Target, a putative archaeal transcriptional regulator (possibly a single domain of it): MKRSRLEIIIDILKVCGEETKKTSIIYKTNLNFIVTEKYLNILVNKKWVEKTENAYRITSEGRTFLNKAIEVNLPSELI

Starting nanobody: EVQLLESGGGLVQPGGSLRLSCAASGRTSRLSVVGWFRQAPGKGREFVATINLKSGKTYYGDSVKGRFTISRDNSKNTAYLQMNSLRAEDTAVYYCAAANVAFGNDRNDRYYLYWGQGTQVTVSS

This is the structural model for those sequences.
């Protein structure tokens, strides 16, 4: 069963802590390389995630969205 | 929605101790982190301490490290800040803050969604 776009975004944000490699994001979210790269590009463009040298980090703006998404119980495959 | 209520503030002499409490009510089961911040008159809000509610891992601001201890009692939905060896520069309004997401050393006040109204701590001889 396919996750919605919003579910994928929330799942990625939940695992993009201080610095997280793309391969770790793929593993923890149970996504594939193509989907993960697509959504990481979207999140970087929104400035909810920033790319560091070899990894990704959630921004303050991304944390604000994620905090509010959890508050209103938006869907997520990850706990 | 979560509500936070600080208590335990007051007037204390230099070298004294106070214990602050932060009681959380409402939808507390989703909380992942509690932090303490303080604001002295005319200054910005300063990070004091943070605790991960699941792991118990703690982080402290440099100015309070070794003197303050943050802890939690998850059965009471309450976090504590034990403040020892208090100094005049610790005088401030102390705020409890909480969030649904924790990513380690969560010292930036922008990371916290819920805020208490504050409790005054005054250190004066």
């Amino acid at each position: 069963m396919k996750r919605s776009r919003l579910e994928i975004i929330i799942d990625i944000l939940k695992v993009c802590g201080e610095e997280t490699k793309k391969t770790s994001i793929i593993y923890k979210t149970n996504l594939n390389f193509i989907v993960t790269e697509k959504y990481l590009n979207i999140l970087v463009n929104k400035k909810w995630v920033e790319k560091t040298e070899n990894a990704y980090r959630i921004t303050s703006e991304g944390r604000t969205f994620l905090n509010k998404a959890i508050e209103v119980n938006l869907p997520s495959e990850l706990i | 929605e979560v509500q936070l209520l600080e208590s335990g503030g007051g007037l204390v002499q230099p070298g004294g101790s106070l214990r602050l409490s932060c009681a959380a009510s409402g939808r507390t089961s989703r909380l992942s982190v509690v932090g303490w911040f303080r604001q002295a008159p005319g200054k910005g809000r300063e990070f004091v301490a943070t605790i991960n509610l699941k792991s118990g891992k703690t982080y402290y601001g440099d100015s309070v490290k070794g003197r303050f201890t943050i802890s939690r009692d998850n059965s009471k939905n309450t976090a504590y800040l034990q403040m020892n060896s208090l100094r005049a520069e610790d005088t401030a309004v102390y705020y409890c803050a909480a969030a649904n997401v924790a990513f380690g050393n969560d010292r930036n006040d922008r990371y916290y969604l819920y805020w208490g109204q504050g409790t005054q701590v005054t250190v004066s001889s």

The site centres on the target's helix running through R63, L66, N67, I70 and E71, with K14, G17 and I58 alongside. The nanobody meets it mainly through CDR3, helped by R30 in CDR1. Numbering is sequential along each chain and follows no antibody scheme. All structures and binding outcomes here are computed, and none is measured. Each candidate mutates the incumbent, the best design up to that point, and is compared with it.

## Candidate 1: V101W and L113I

Both mutations are in CDR3. The binder's V101 rests against target L66 and hydrogen-bonds through its backbone to N67, while L113 lies against target N67 and K68. Set against the incumbent, this variant is predicted to be a much weaker binder.

The model cannot place it reliably, so no new contacts can be read. Tryptophan's bulk is a plausible cause, but the paired mutations cannot be separated here. The starting design stays.

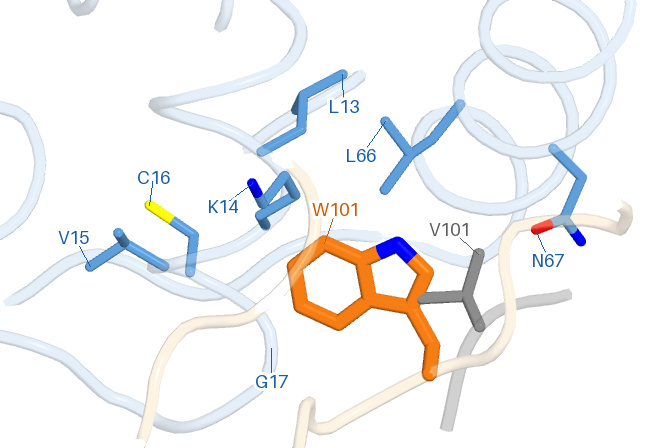
V101W near target K14, L66 and N67, with the old side chain gray, the new one orange and target residues blue. Throughout, dashed lines are the polar contacts of just the one model drawn; the text counts only contacts that most of the models share.

## Candidate 2: N100Q

The binder's N100, in CDR3, touches target I70 and hydrogen-bonds with N67 through both side chain and backbone. With N100Q, predicted binding goes down sharply.

No dependable pose emerges. Glutamine keeps the amide but adds a flexible methylene, which may fit poorly so close to the helix. The mutation is dropped.

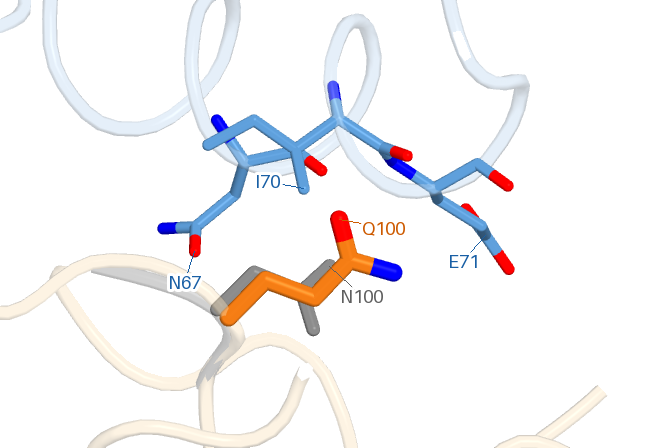
N100Q laid onto the earlier design's pose, beside target N67, I70 and E71.

## Candidate 3: N100L and Y111M

Leucine replaces the asparagine that bonds to target N67. Methionine replaces CDR3's Y111, which lies against target S60 and R63 and bonds to N67 through its backbone. With the incumbent as the baseline, the pair lowers predicted affinity.

The pose is uncertain. Both new side chains give up polar groups at a fairly polar surface, but neither can be blamed individually, and neither is kept.

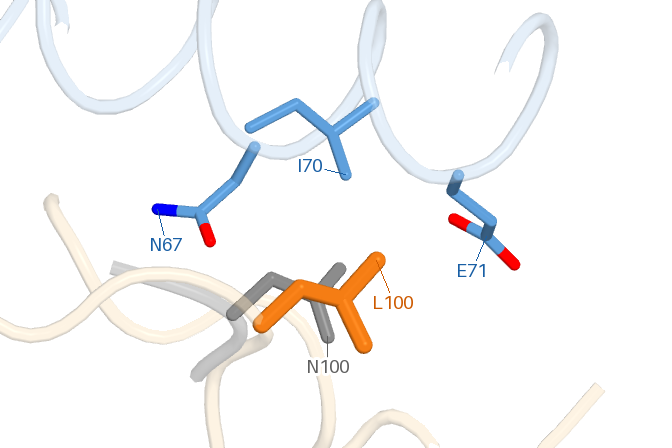
N100L beside target N67, I70 and E71.

## Candidate 4: V101W

This time the valine against target L66 is the only residue replaced. Were the binder to take on V101W, the predicted result would be a large loss of binding.

Again there is no reliable pose. Tryptophan is enough to produce a loss like that of candidate 1, perhaps because the loop, with its present sequence, cannot seat so large a ring. The incumbent is unchanged.

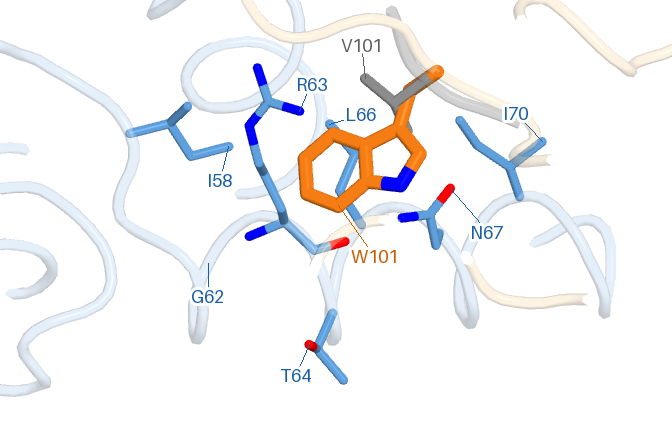
V101W laid onto the earlier design's pose, near target R63, L66, N67 and I70.

## Candidate 5: N100H

Histidine takes the place of the asparagine that meets target N67 and I70. Given N100H, predicted binding stays about level.

H100 keeps the backbone bond to N67 and touches E71 as well as I70. The side-chain bond to N67's backbone goes, and the binder's Y114 no longer rests against E71. These changes may roughly cancel. They also suggest that asparagine's side-chain bond is dispensable, so its loss would not alone explain the glutamine result. The starting design remains the incumbent.

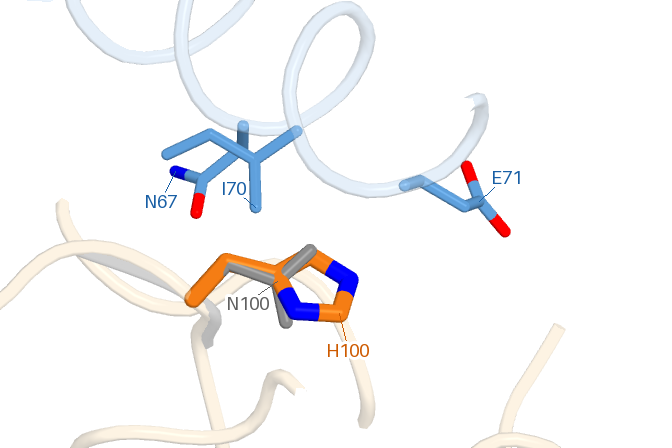
N100H beside target N67, I70 and E71.

## Candidate 6: F103Y

The binder's F103, in CDR3, sits among target K14, G17, I58 and R63. The short version for F103Y: likely worse binding.

The model finds no trustworthy placement. Tyrosine adds only a hydroxyl, which suggests that this spot lacks either room or a hydrogen-bond partner for it. Phenylalanine stays.

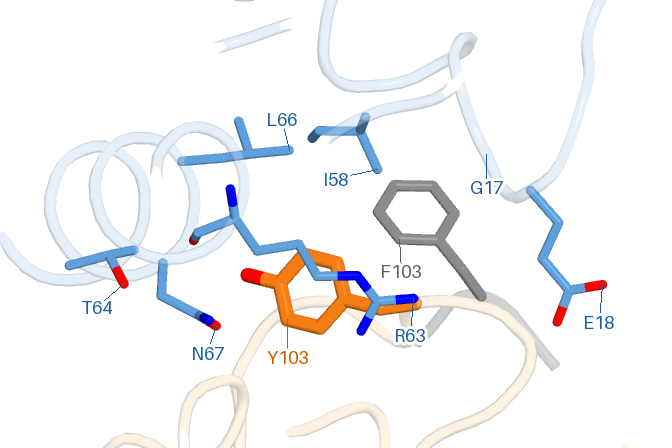
F103Y laid onto the earlier design's pose, near target G17, I58, R63 and L66.

## Candidate 7: F103K and N108R

Lysine replaces the ring between target K14, G17, I58 and R63, and arginine replaces CDR3's N108, which has no lasting target contact. Compared with the incumbent, the variant is predicted to be a far weaker binder.

Its pose is unresolved. Removing an aromatic ring and bringing positive charge near K14 and R63 could both be costly, though a contribution from N108R cannot be excluded. Both mutations are discarded.

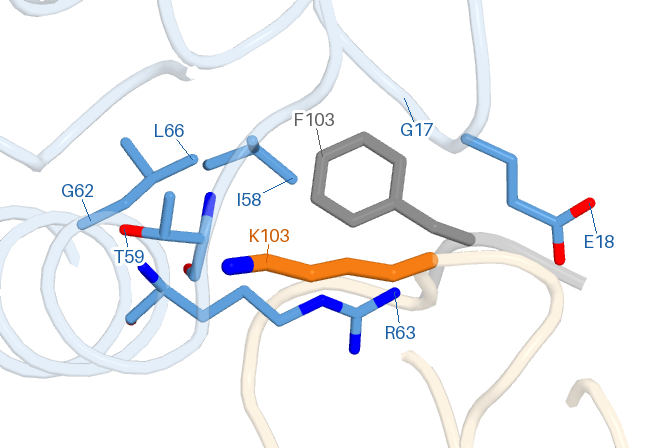
F103K laid onto the earlier design's pose, near target G17, I58, R63 and L66.

## Candidate 8: N100H and R107K

Histidine again replaces the asparagine at target N67 and I70, now alongside a mutation of CDR3's R107, which makes no persistent target contact. With this pair, predicted binding goes up.

H100 behaves as in candidate 5, bonding to N67 and touching I70 and E71, while Y114 again loses its packing against E71. K107 has no steady contact either, so the contacts do not explain the gain. Since N100H alone is neutral, R107K or the combination may act on the loop's shape. Both mutations enter the new incumbent.

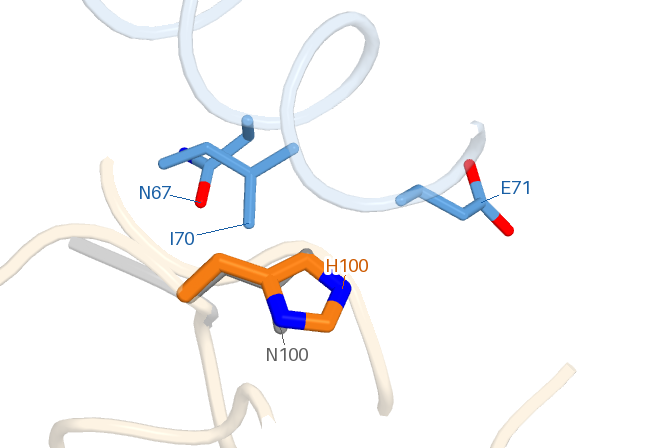
N100H beside target N67, I70 and E71.

## Candidate 9: R30I and V101H

The binder's R30 lies along target I70 and N73 and hydrogen-bonds to N73. V101 now touches both L66 and N67, with its backbone bond to N67 intact. Relative to the incumbent, these mutations greatly lower predicted affinity.

No credible pose is available. Isoleucine cannot supply arginine's hydrogen bond, and histidine puts a polar ring against hydrophobic L66. Either could matter, and neither is carried forward.

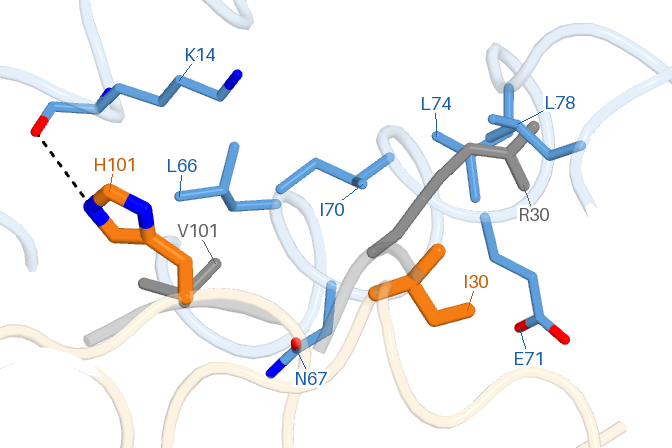
V101H and R30I near target L66, N67, I70 and E71.

## Candidate 10: V101W

The valine against target L66 and N67 becomes tryptophan, this time in a loop carrying H100 and K107. Were the incumbent to adopt V101W, the expected result would be an improvement in binding.

The pose shifts. W101 fits against target K14, L66, I70 and I79 and hydrogen-bonds to the backbone of K14, in place of the old backbone bond to N67. The binder's R27 gains contact with E71, H100 with N67, and F103 with L66. Target R63 loses its contacts with F103 and Y111 and its salt bridge with D106.

The indole probably pays for those losses by covering a broad hydrophobic patch. The same mutation is strongly unfavorable in the starting design, so its value appears to depend on H100, K107 or both. W101 joins the incumbent.

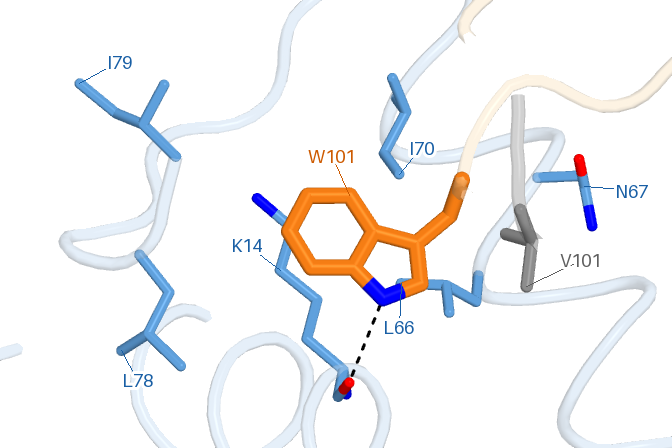
V101W among target K14, L66, I70 and I79.

## Candidate 11: L113I

In the shifted pose, the binder's L113 rests against target N67. Given L113I, predicted binding rises.

I113 touches the same residue, so the contacts offer no clear explanation. Branching nearer the backbone may steady the base of CDR3 or improve the fit. The mutation is kept, despite having been part of the unfavorable pair in candidate 1.

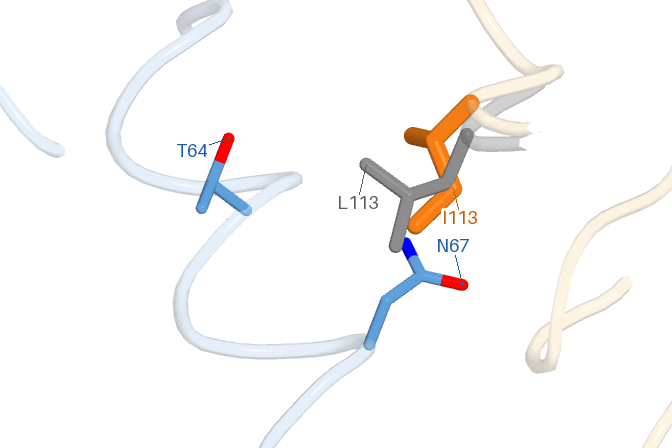
L113I beside target T64 and N67.

## Candidate 12: Y111A

The binder's Y111 now lies against target G17 and E18, hydrogen-bonding to E18 and to the backbone of G17. The short version for Y111A: likely worse binding.

A111 only grazes R63. The binder's F103 loses L66, and R110 gives up its contact with R57 and its bond to G17. A new R110 salt bridge to E18 and an H100 hydrogen bond to E71 do not appear to compensate. Tyrosine probably both grips this target loop and positions its own neighbors, and it is retained.

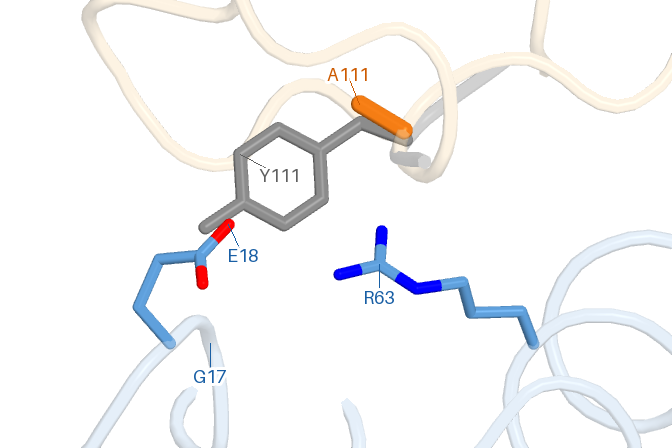
Y111A with target G17, E18 and R63.

## Candidate 13: S55D

The binder's S55, in CDR2, has no regular contact with the target. Set against the incumbent, the S55D variant is predicted to be a roughly equivalent binder.

D55 makes no steady contact either, though Y111 loses its packing against target E18. The added charge is probably too distant to matter, and the mutation is not adopted.

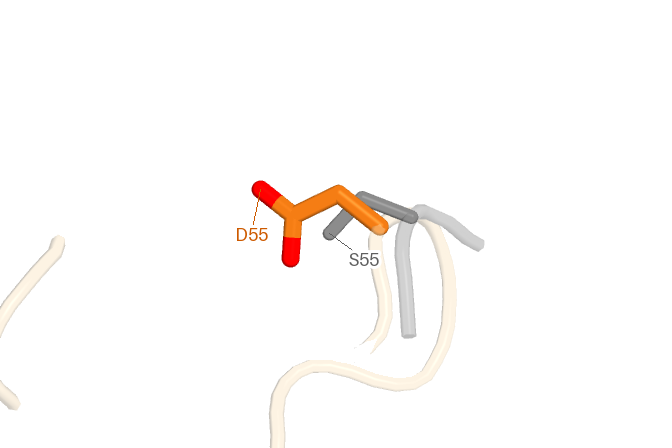
S55D, with no target residue close enough to be drawn.

## Candidate 14: R30W

The binder's R30 runs alongside target I70 and N73. With R30W, predicted binding goes down steeply.

W30 touches N73 but not I70. Elsewhere, W101 loses target I79 and Y111 loses its bond to the backbone of G17. A rigid ring may be unable to follow the surface as arginine's flexible chain does, unsettling the wider interface. Arginine stays.

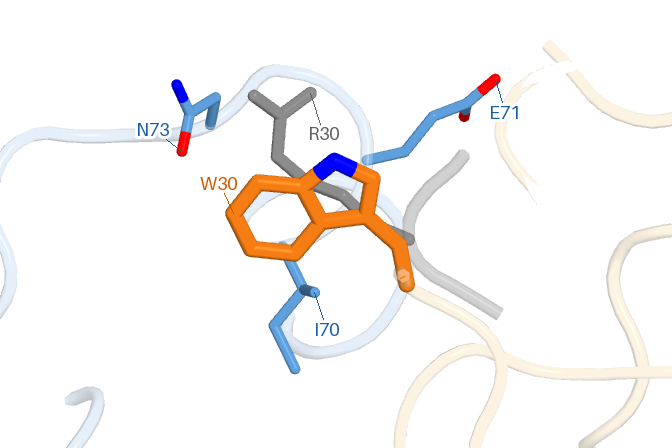
R30W beside target I70, E71 and N73.

## Candidate 15: D109E

The binder's D109 is in CDR3 but has no lasting target contact. With the incumbent as the baseline, D109E leaves predicted affinity about where it is.

E109 also lacks a steady partner, and Y111's packing against target E18 again lapses. Keeping the charge at a position off the interface probably changes little. The incumbent stands.

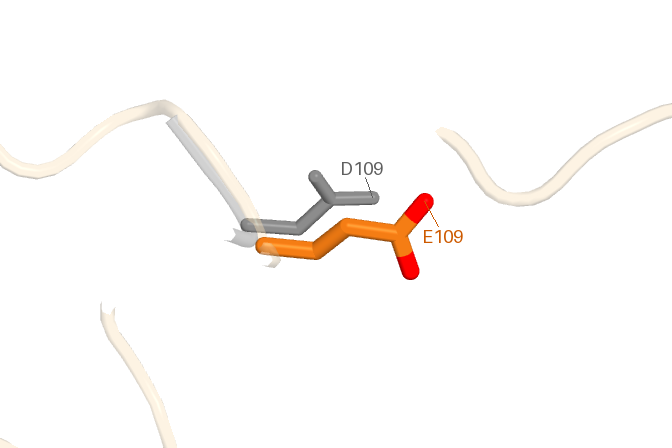
D109E, with no target residue near enough to be drawn.

## Candidate 16: I113S

The binder's I113 sits against target N67. Were it to become serine, the predicted result would be a major loss of binding.

The variant cannot be placed with confidence. Serine is small and polar, and may fail to provide the support that leucine and isoleucine give the base of CDR3. Isoleucine is retained.

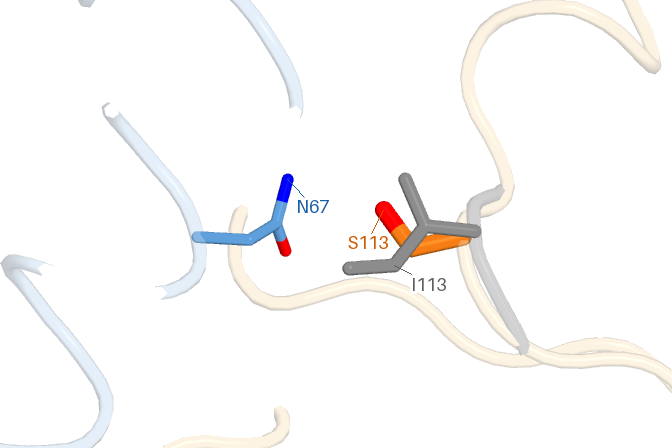
I113S laid onto the earlier design's pose, beside target N67.

## The resulting design

The best design overall is candidate 11, carrying N100H, V101W, R107K and L113I. It is predicted to bind far better than the start, with moderate confidence in the modelled interface.

Final sequence: EVQLLESGGGLVQPGGSLRLSCAASGRTSRLSVVGWFRQAPGKGREFVATINLKSGKTYYGDSVKGRFTISRDNSKNTAYLQMNSLRAEDTAVYYCAAAHWAFGNDKNDRYYIYWGQGTQVTVSS

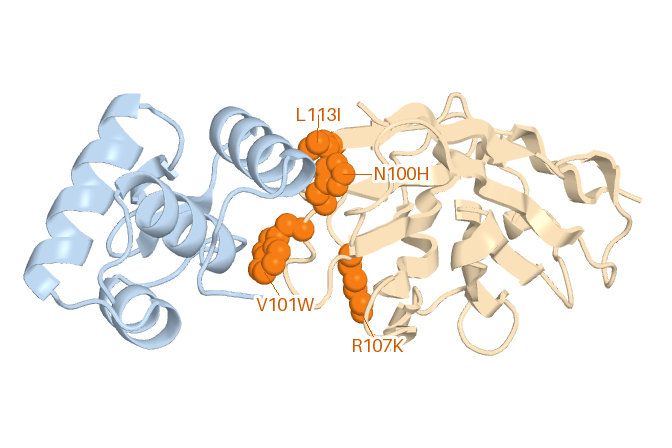
The whole final complex, with the target pale blue, the binder pale orange and side chains that differ from the start as orange spheres.

## What this target wants

The predictions favor an aromatic CDR3 spread across the helix and its neighboring surface. Binder position 101 suits tryptophan, covering target K14, L66, I70 and I79, but this benefit appears only with H100 and K107 present. H100 holds N67 through its backbone and lies against I70 and E71. Position 103 suits phenylalanine against K14, G17, I58 and L66. Position 111 suits tyrosine, which bonds to G17 and E18, and position 113 suits a branched hydrophobic side chain against N67, preferably isoleucine.

At the edge, the predictions favor keeping arginine at binder position 30, along target I70 and N73. The final model also has the binder's R27, Y114 and E1 bonding to target E71, and R110 bonding to the backbones of G17 and I58 despite like charges at R57 and R63. Apart from R30, these edge positions are untested.

The predictions argue against glutamine at 100, tyrosine at 103, tryptophan at 30, alanine at 111 and serine at 113. The mutations tried at 55 and 109 make little predicted difference. A bulky residue that is unfavorable in one version of the loop can deserve another try once its neighbors change.